User: How can a nanobody grip a site that combines exposed leucines, a strand with backbone groups available for hydrogen bonding, and an acidic tail? The target is a DUF2087 domain-containing protein from a Bacillota bacterium, possibly just one domain of it.

Target sequence: MEKKEKVLQTFMPGGQVKAWPAKLSKQLVILDELARDFELGISYEEKEVNDIIANRYEDYCLVRRMFVDLGFMRRENGVYQLLPEQNWPTYVGEE

Starting nanobody: QVQLVESGGGLVQAGGSLRLSCAASESTSSILRDGWFRQAPGPEREFVATIFWSSGSLYYRNSVKGRFTISRDNAKNTVYLQMNNMKPEDTAVYYCAAGDSDYSIMLGDFVYWGQGTQVTVSS

Modelled complex:
Amino acid sequence: MEKKEKVLQTFMPGGQVKAWPAKLSKQLVILDELARDFELGISYEEKEVNDIIANRYEDYCLVRRMFVDLGFMRRENGVYQLLPEQNWPTYVGEE
Amino acid sequence: QVQLVESGGGLVQAGGSLRLSCAASESTSSILRDGWFRQAPGPEREFVATIFWSSGSLYYRNSVKGRFTISRDNAKNTVYLQMNNMKPEDTAVYYCAAGDSDYSIMLGDFVYWGQGTQVTVSS
Repeated sequence: MEKKEKVLQTFMPGGQVKAWPAKLSKQLVILDELARDFELGISYEEKEVNDIIANRYEDYCLVRRMFVDLGFMRRENGVYQLLPEQNWPTYVGEE
Repeated sequence: QVQLVESGGGLVQAGGSLRLSCAASESTSSILRDGWFRQAPGPEREFVATIFWSSGSLYYRNSVKGRFTISRDNAKNTVYLQMNNMKPEDTAVYYCAAGDSDYSIMLGDFVYWGQGTQVTVSS
């Protein structure tokens, strides 16, 4: 299993996403890091979500969609909220 | 056309166990991953678990990790979700899904879906 720090050094040197990993397990490490820029209990409009993600990665549409589809965030009527970490997906290995 | 049929849903008490099955009507080389999703009252289905065919890679929603296990029986074209130590918040309609991508767990990348099976956890 690849360590979180190694993935971040490779794909997010200096805190900026420089390349998007091909493997989902590594994508989840990046998404986990990006999700920590948001606070629980805060309601965000879509533009606010975009602006926060854009500080880290230019493809904010991809990240925003993955946040909702993978359970980092919920969206209702154009309003986004970070979900508790217990909702987030995790890679656990191979069977 | 591949059809997915879930079975094994029902009522269980908190702390109990339930095993869901998802039988596919046929094997096809274009299916590369299987997954389970669930929908409680609300607008969106939640990711629960996925398994990839080639690598055997396993992904779980954090809240079910250690309690739920996804597995496959390739000979029977069947995917299972073993749910242990169940909690009232696990109450939902559970859907199995199959997709043709070997690198994504996004909801929109699943091509085939079952009709759903109700799981209810009483306290």

Expert: It has to cover greasy surface while satisfying the polar groups it takes out of water. All structures and binding changes here are computed predictions, not experimental observations. Numbering runs sequentially along each chain, without an antibody scheme, and each mutant is built on and compared with the running best, initially the starting nanobody.

User: What does Tyr59Gln do in the binder's CDR2?

Expert: Tyr59 rests against target Leu24, Ser25, Leu28 and Tyr91, and hydrogen bonds to the Ser25 backbone. The substitution is predicted to weaken binding greatly. No reliable pose emerges, but glutamine probably cannot replace the ring's broad contact with the leucines.

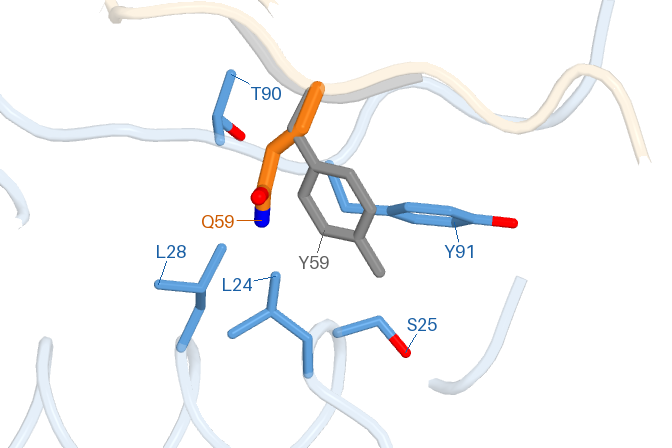
Tyr59Gln overlaid on the earlier pose near target Leu24, Ser25, Leu28 and Tyr91, with the old side chain gray, the new one orange and target residues blue. Only one of the repeated predictions is pictured each time, with dashes for its possible hydrogen bonds; only those that persist from model to model count as bonds in the text.

User: What about Tyr103Ser with Ile105Met in CDR3?

Expert: Tyr103 grazes target Ala22 and Leu24, while Ile105 sits against target Leu24 and Leu70. The modelled interface deteriorates, and the mutant's placement is uncertain. Flexible methionine may fit the leucines less well than branched isoleucine, though either substitution could be responsible.

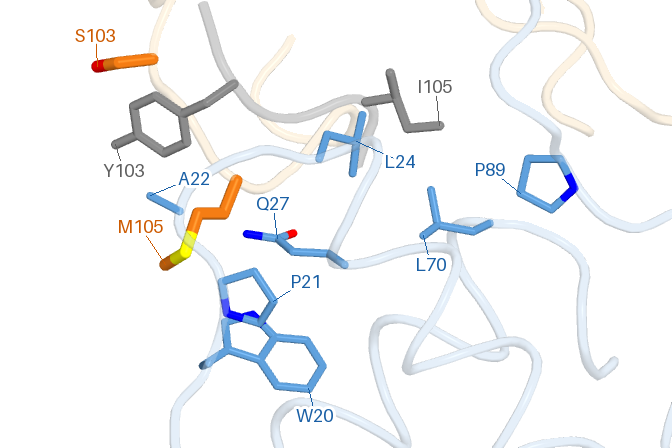
Tyr103Ser and Ile105Met overlaid on the earlier pose near target Ala22, Leu24 and Leu70.

User: And Gly56Leu together with Gly108Asp?

Expert: Gly56 in CDR2 shares a backbone hydrogen bond with target Glu95, whereas Gly108 in CDR3 has no lasting contact. This pair is predicted to weaken binding sharply, leaving no dependable pose. A side chain at 56 might distort the loop, but its effect is not isolated.

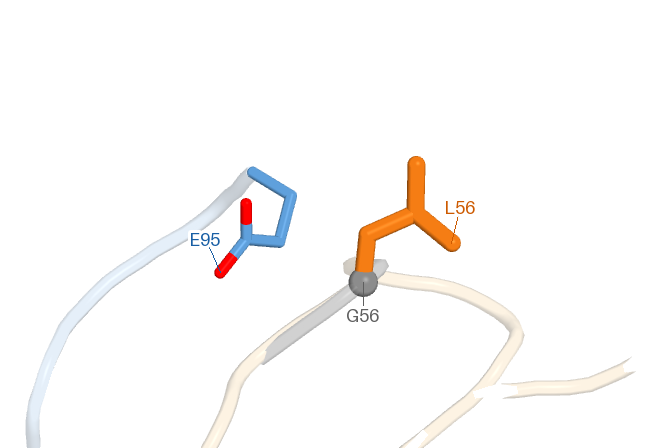
Gly56Leu beside target Glu95.

User: How does Leu58Phe fare?

Expert: Leu58 in CDR2 pairs its backbone with target Val92 and Gly93, and lies against Val92, Glu94 and Glu95. With phenylalanine, the modelled interface deteriorates severely. The new contacts are unresolved, but a larger, rigid ring may hold the paired backbones apart.

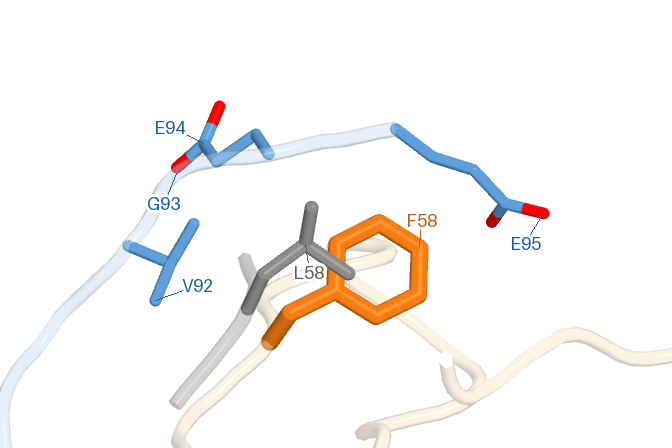
Leu58Phe with target Val92, Gly93, Glu94 and Glu95.

User: What happens with Ser57Ile plus Tyr59Phe?

Expert: Ser57 in CDR2 only brushes target Tyr91, Gly93 and Glu94, while Tyr59 covers the target's Leu24 and Leu28 and bonds to Ser25. Together the substitutions are predicted to weaken binding greatly, and no trustworthy pose results. Both remove a hydroxyl and isoleucine adds bulk, so lost hydrogen bonding and crowding are each plausible.

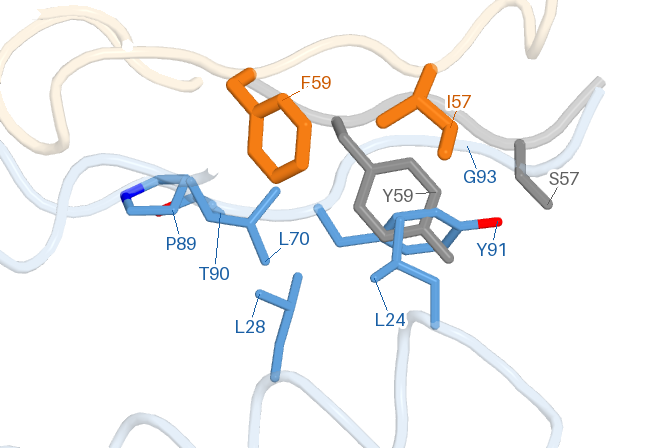
Ser57Ile and Tyr59Phe near target Leu24, Leu28, Tyr91 and Gly93.

User: What if Tyr59Trp is the substitution?

Expert: It replaces the tyrosine lying among target Leu24, Ser25, Leu28 and Tyr91. The modelled interface deteriorates badly, with no settled arrangement. Being aromatic is apparently not enough, since tryptophan is larger and puts its hydrogen bond donor elsewhere.

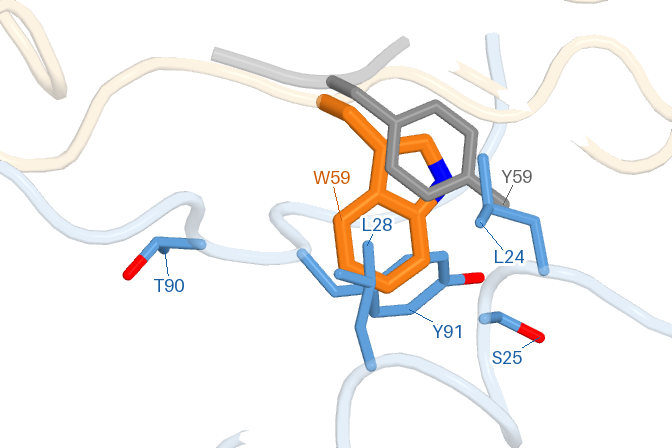
Tyr59Trp among target Leu24, Ser25, Leu28 and Tyr91.

User: And Ser57Leu on its own?

Expert: The serine makes only glancing contact with target Tyr91, Gly93 and Glu94. Leucine is predicted to weaken binding by a large margin. Its placement is unclear, but a residue between two backbone-bonded neighbours may have little room to grow.

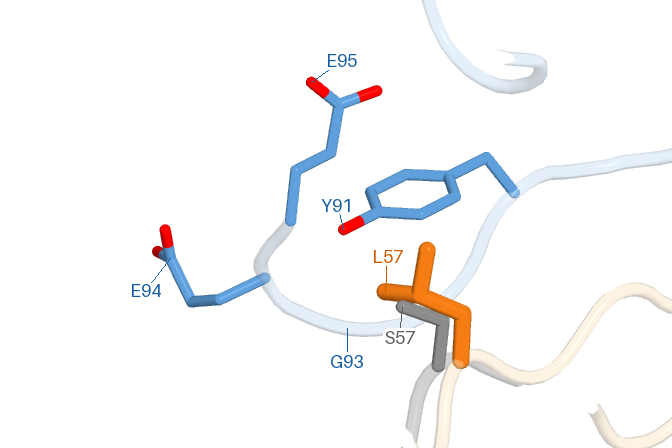
Ser57Leu near target Tyr91, Gly93 and Glu94.

User: What does Leu58Ser do?

Expert: Leu58 covers target Val92 and the tail glutamates beside its backbone hydrogen bonds. The modelled interface deteriorates greatly, and the binder cannot be placed reliably. Serine has the same backbone groups, which suggests that the pairing needs leucine's side chain to shelter and steady it.

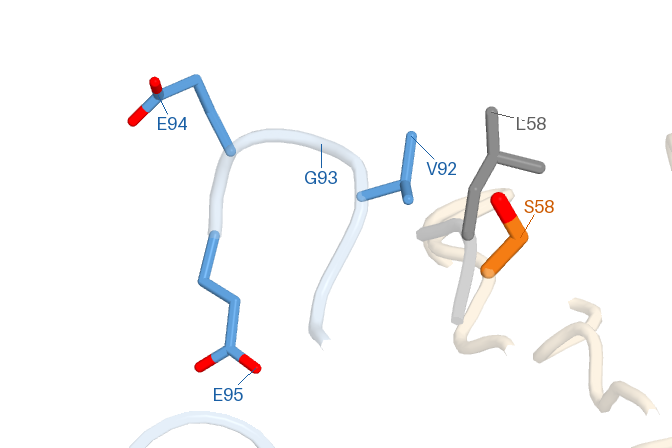
Leu58Ser alongside target Val92, Gly93, Glu94 and Glu95.

User: How about Met106Phe in CDR3?

Expert: Met106 leans on target Arg65 and Met66. Phenylalanine is predicted to weaken binding, and its contacts remain uncertain. A rigid hydrophobic ring may be a poor match for a patch that includes the target's charged Arg65 and Asp69.

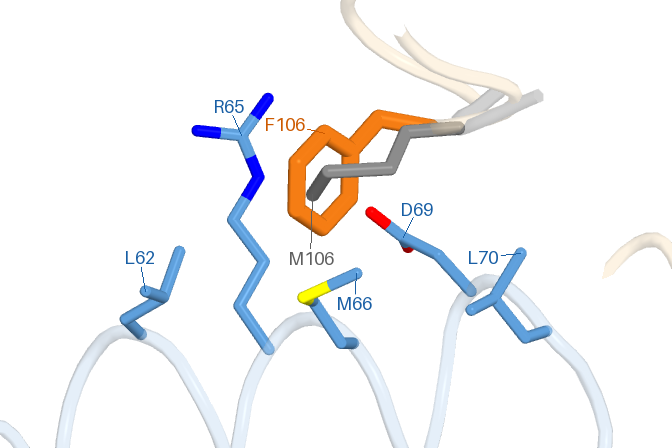
Met106Phe near target Arg65, Met66, Asp69 and Leu70.

User: What comes of Tyr59Gly?

Expert: Tyr59 supplies both a ring against the target's leucines and a bond to its Ser25 backbone. Here the modelled interface deteriorates drastically, without a credible pose. Glycine offers neither feature and may also loosen the binder's strand.

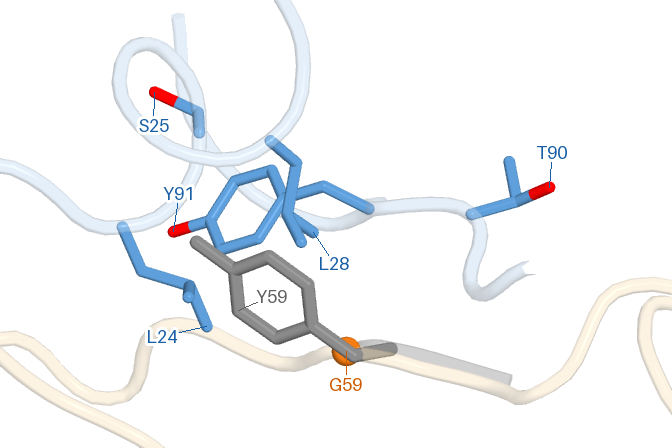
Tyr59Gly with target Leu24, Ser25, Leu28 and Tyr91.

User: And Leu58Gln combined with Tyr59Phe?

Expert: Leu58 runs along target Val92 and Gly93, and Tyr59 reaches target Leu24, Ser25, Leu28 and Tyr91. The combination is predicted to weaken binding severely, and its geometry is unresolved. Added polarity at 58, the missing hydroxyl at 59, or both could account for that.

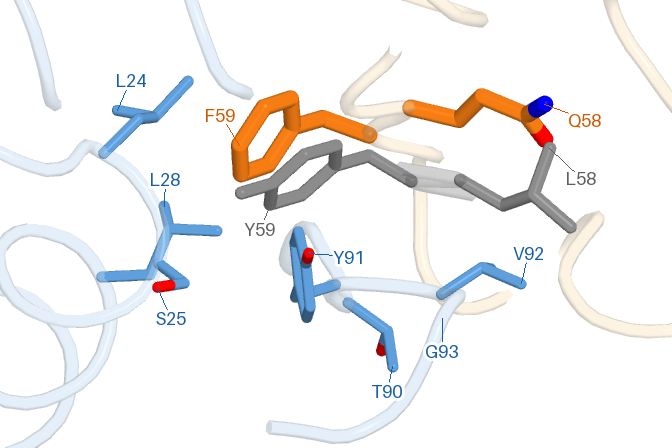
Leu58Gln and Tyr59Phe near target Leu24, Ser25, Tyr91 and Val92.

User: What is the effect of Gly56Asn?

Expert: Gly56 meets target Glu95 backbone to backbone. With asparagine the modelled interface deteriorates sharply, and no firm pose is found. Leucine here was also part of a poor mutant, so the loop may need glycine's small size or unusual backbone angles.

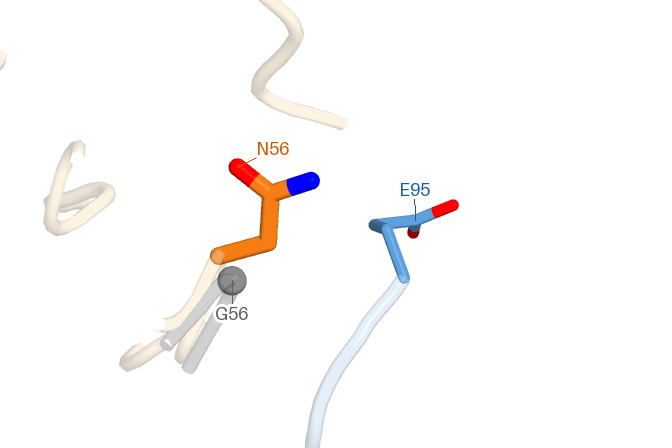
Gly56Asn beside target Glu95.

User: What about Met106Lys with Leu107Ala?

Expert: In CDR3, Met106 contacts target Arg65 and Met66, and Leu107 skims target Asp69. The pair is predicted to strengthen binding greatly, and this mutant becomes the running best. Lys106 lies against target Asp69 and forms a salt bridge with it, while Ala107 makes no persistent contact. Elsewhere, binder Ile105 gains contact with target Pro89, and binder Asn62 loses its packing against target Trp88. The charge pair is the likeliest explanation, but the smaller alanine may help the loop settle, and neither substitution is tested alone.

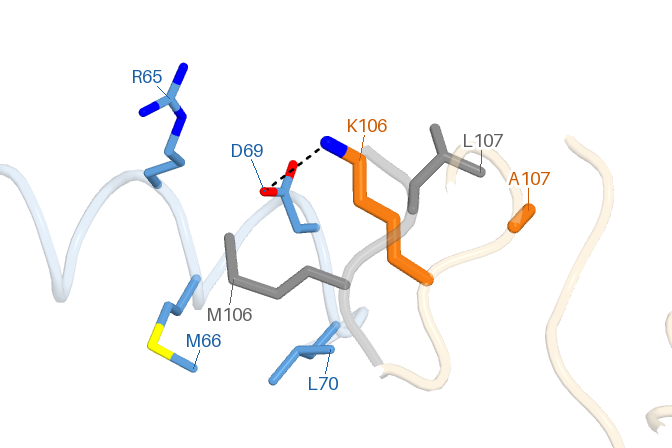
Met106Lys and Leu107Ala with target Arg65, Met66, Asp69 and Leu70.

User: How do Ser55His and Ser57Trp fare together?

Expert: In the running best, CDR2's Ser55 lightly touches target Glu94, and Ser57 rests on target Tyr91. The modelled interface deteriorates greatly, leaving the new contacts unknown. Crowding at 57 would agree with the Ser57Leu result, although histidine may contribute.

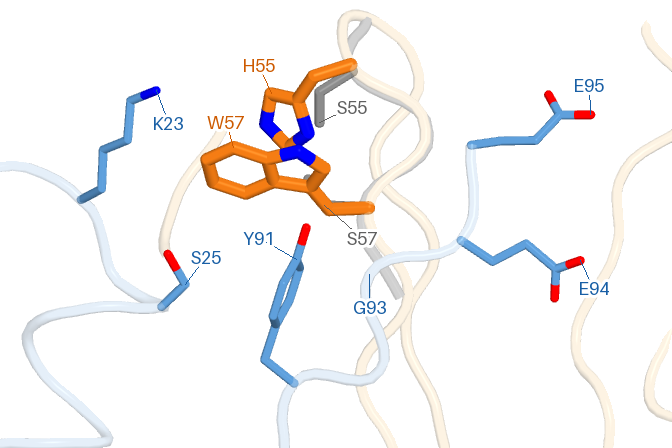
Ser55His and Ser57Trp near target Lys23, Tyr91 and Glu94.

User: What does Tyr59Phe do by itself?

Expert: Tyr59 still touches target Leu24, Ser25, Leu28 and Tyr91 and bonds to the Ser25 backbone. Removing just its hydroxyl is predicted to weaken binding greatly. Phenylalanine keeps the same packing partners but loses the hydrogen bond, which points to that bond as an important part of tyrosine's contribution.

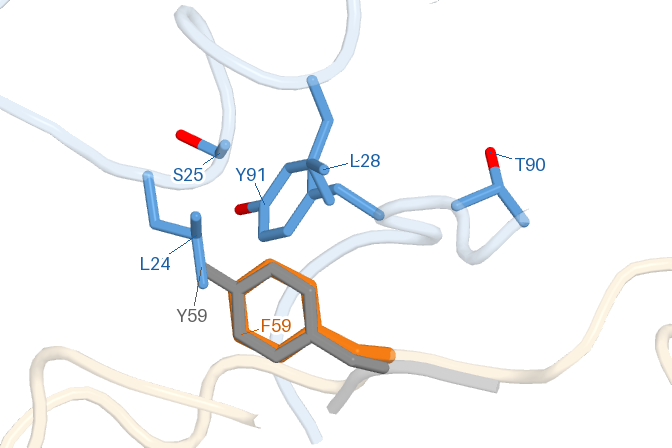
Tyr59Phe among target Leu24, Ser25, Leu28 and Tyr91.

User: And Ile51Tyr?

Expert: Ile51 in CDR2 sits against Glu95, the last residue of the target sequence. The modelled interface deteriorates severely, with no convincing placement. The longer aromatic side chain might displace the tail or disturb CDR2 itself.

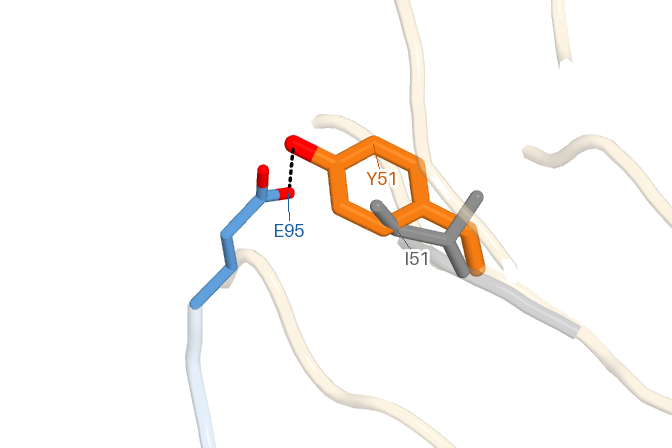
Ile51Tyr beside target Glu95.

User: What happens with Tyr103Asn?

Expert: Tyr103 makes only faint contact with target Leu24. Asparagine is predicted to strengthen binding, so it joins Lys106 and Ala107 in the running best. It touches Leu24 just as faintly, and the contacts do not explain the gain. The ring is evidently dispensable, which casts some suspicion on Ile105Met in the earlier pair, though serine need not behave like asparagine.

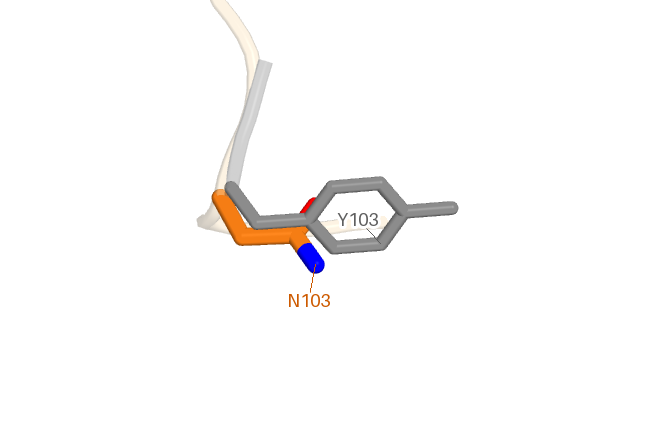
Tyr103Asn, with no target residue near enough to be drawn.

User: How about Leu58Gln with Tyr59Trp?

Expert: Leu58 pairs with target Val92 and Gly93, while Tyr59 covers the target's leucines and bonds to Ser25. The modelled interface deteriorates greatly and has no well-defined pose. The two effects cannot be separated, but tryptophan alone is already very damaging in the starting design.

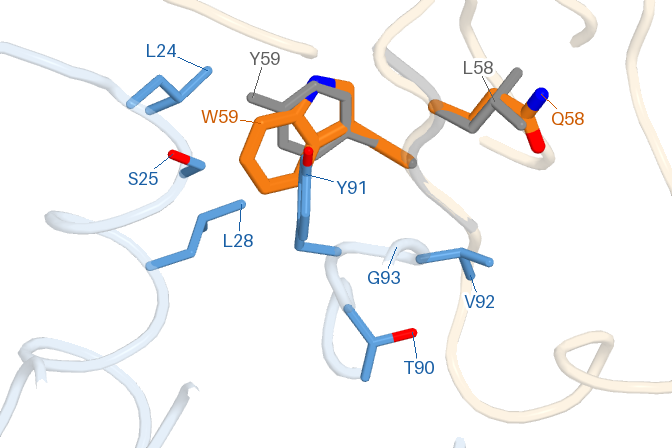
Leu58Gln and Tyr59Trp near target Leu24, Ser25, Tyr91 and Val92.

User: What does Ser55Asp do?

Expert: Ser55 just reaches target Glu94. The modelled interface improves, and the substitution is carried into the running best. Asp55 puts a negative charge near the negative Glu94, which would normally repel it, so that contact does not explain the result. Target Lys23 is in the vicinity and might compensate, but no salt bridge to it is predicted.

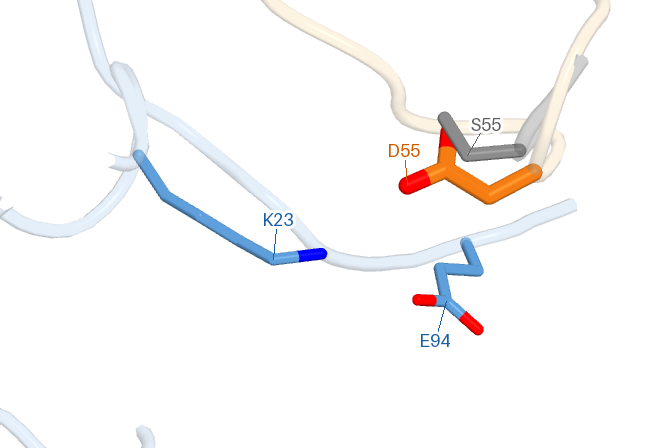
Ser55Asp with target Lys23 and Glu94.

User: Which design is best overall?

Expert: The one carrying Ser55Asp, Tyr103Asn, Met106Lys and Leu107Ala. This set is predicted to strengthen binding greatly over the start, and the interface is modelled with confidence.

Final nanobody: QVQLVESGGGLVQAGGSLRLSCAASESTSSILRDGWFRQAPGPEREFVATIFWSDGSLYYRNSVKGRFTISRDNAKNTVYLQMNNMKPEDTAVYYCAAGDSDNSIKAGDFVYWGQGTQVTVSS

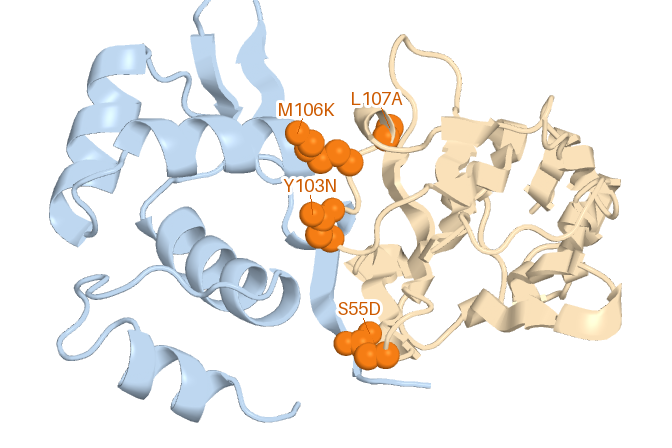
The whole final complex, with the target pale blue, the binder pale orange and side chains that differ from the start as orange spheres.

User: So what does this target want from a binder?

Expert: The predictions favor backbone pairing along the target's terminal strand and tail: binder Gly56 with Glu95, Leu58 with Val92 and Gly93, and Tyr60 with Thr90. The binder's framework extends the interface, with Arg61, Asn62 and Ser63 hydrogen bonding to the target's Glu85 to Trp88 stretch and Phe47 against target Pro89, though no substitution tests the framework.

In CDR2, they favor isoleucine at 51, glycine at 56, a small serine at 57, leucine at 58 and tyrosine at 59, with both its ring and its hydroxyl. In CDR3, they favor keeping Ile105 against target Leu24, Leu70 and Pro89, and placing Lys106 against target Asp69, accompanied by Ala107. At the rim they prefer binder Asp55 and Asn103, for reasons that remain unclear.

The changes to avoid, as modelled, are added bulk at 51, 56 or 57, an aromatic or polar side chain at 58, replacement of Tyr59 even by phenylalanine, and phenylalanine at 106.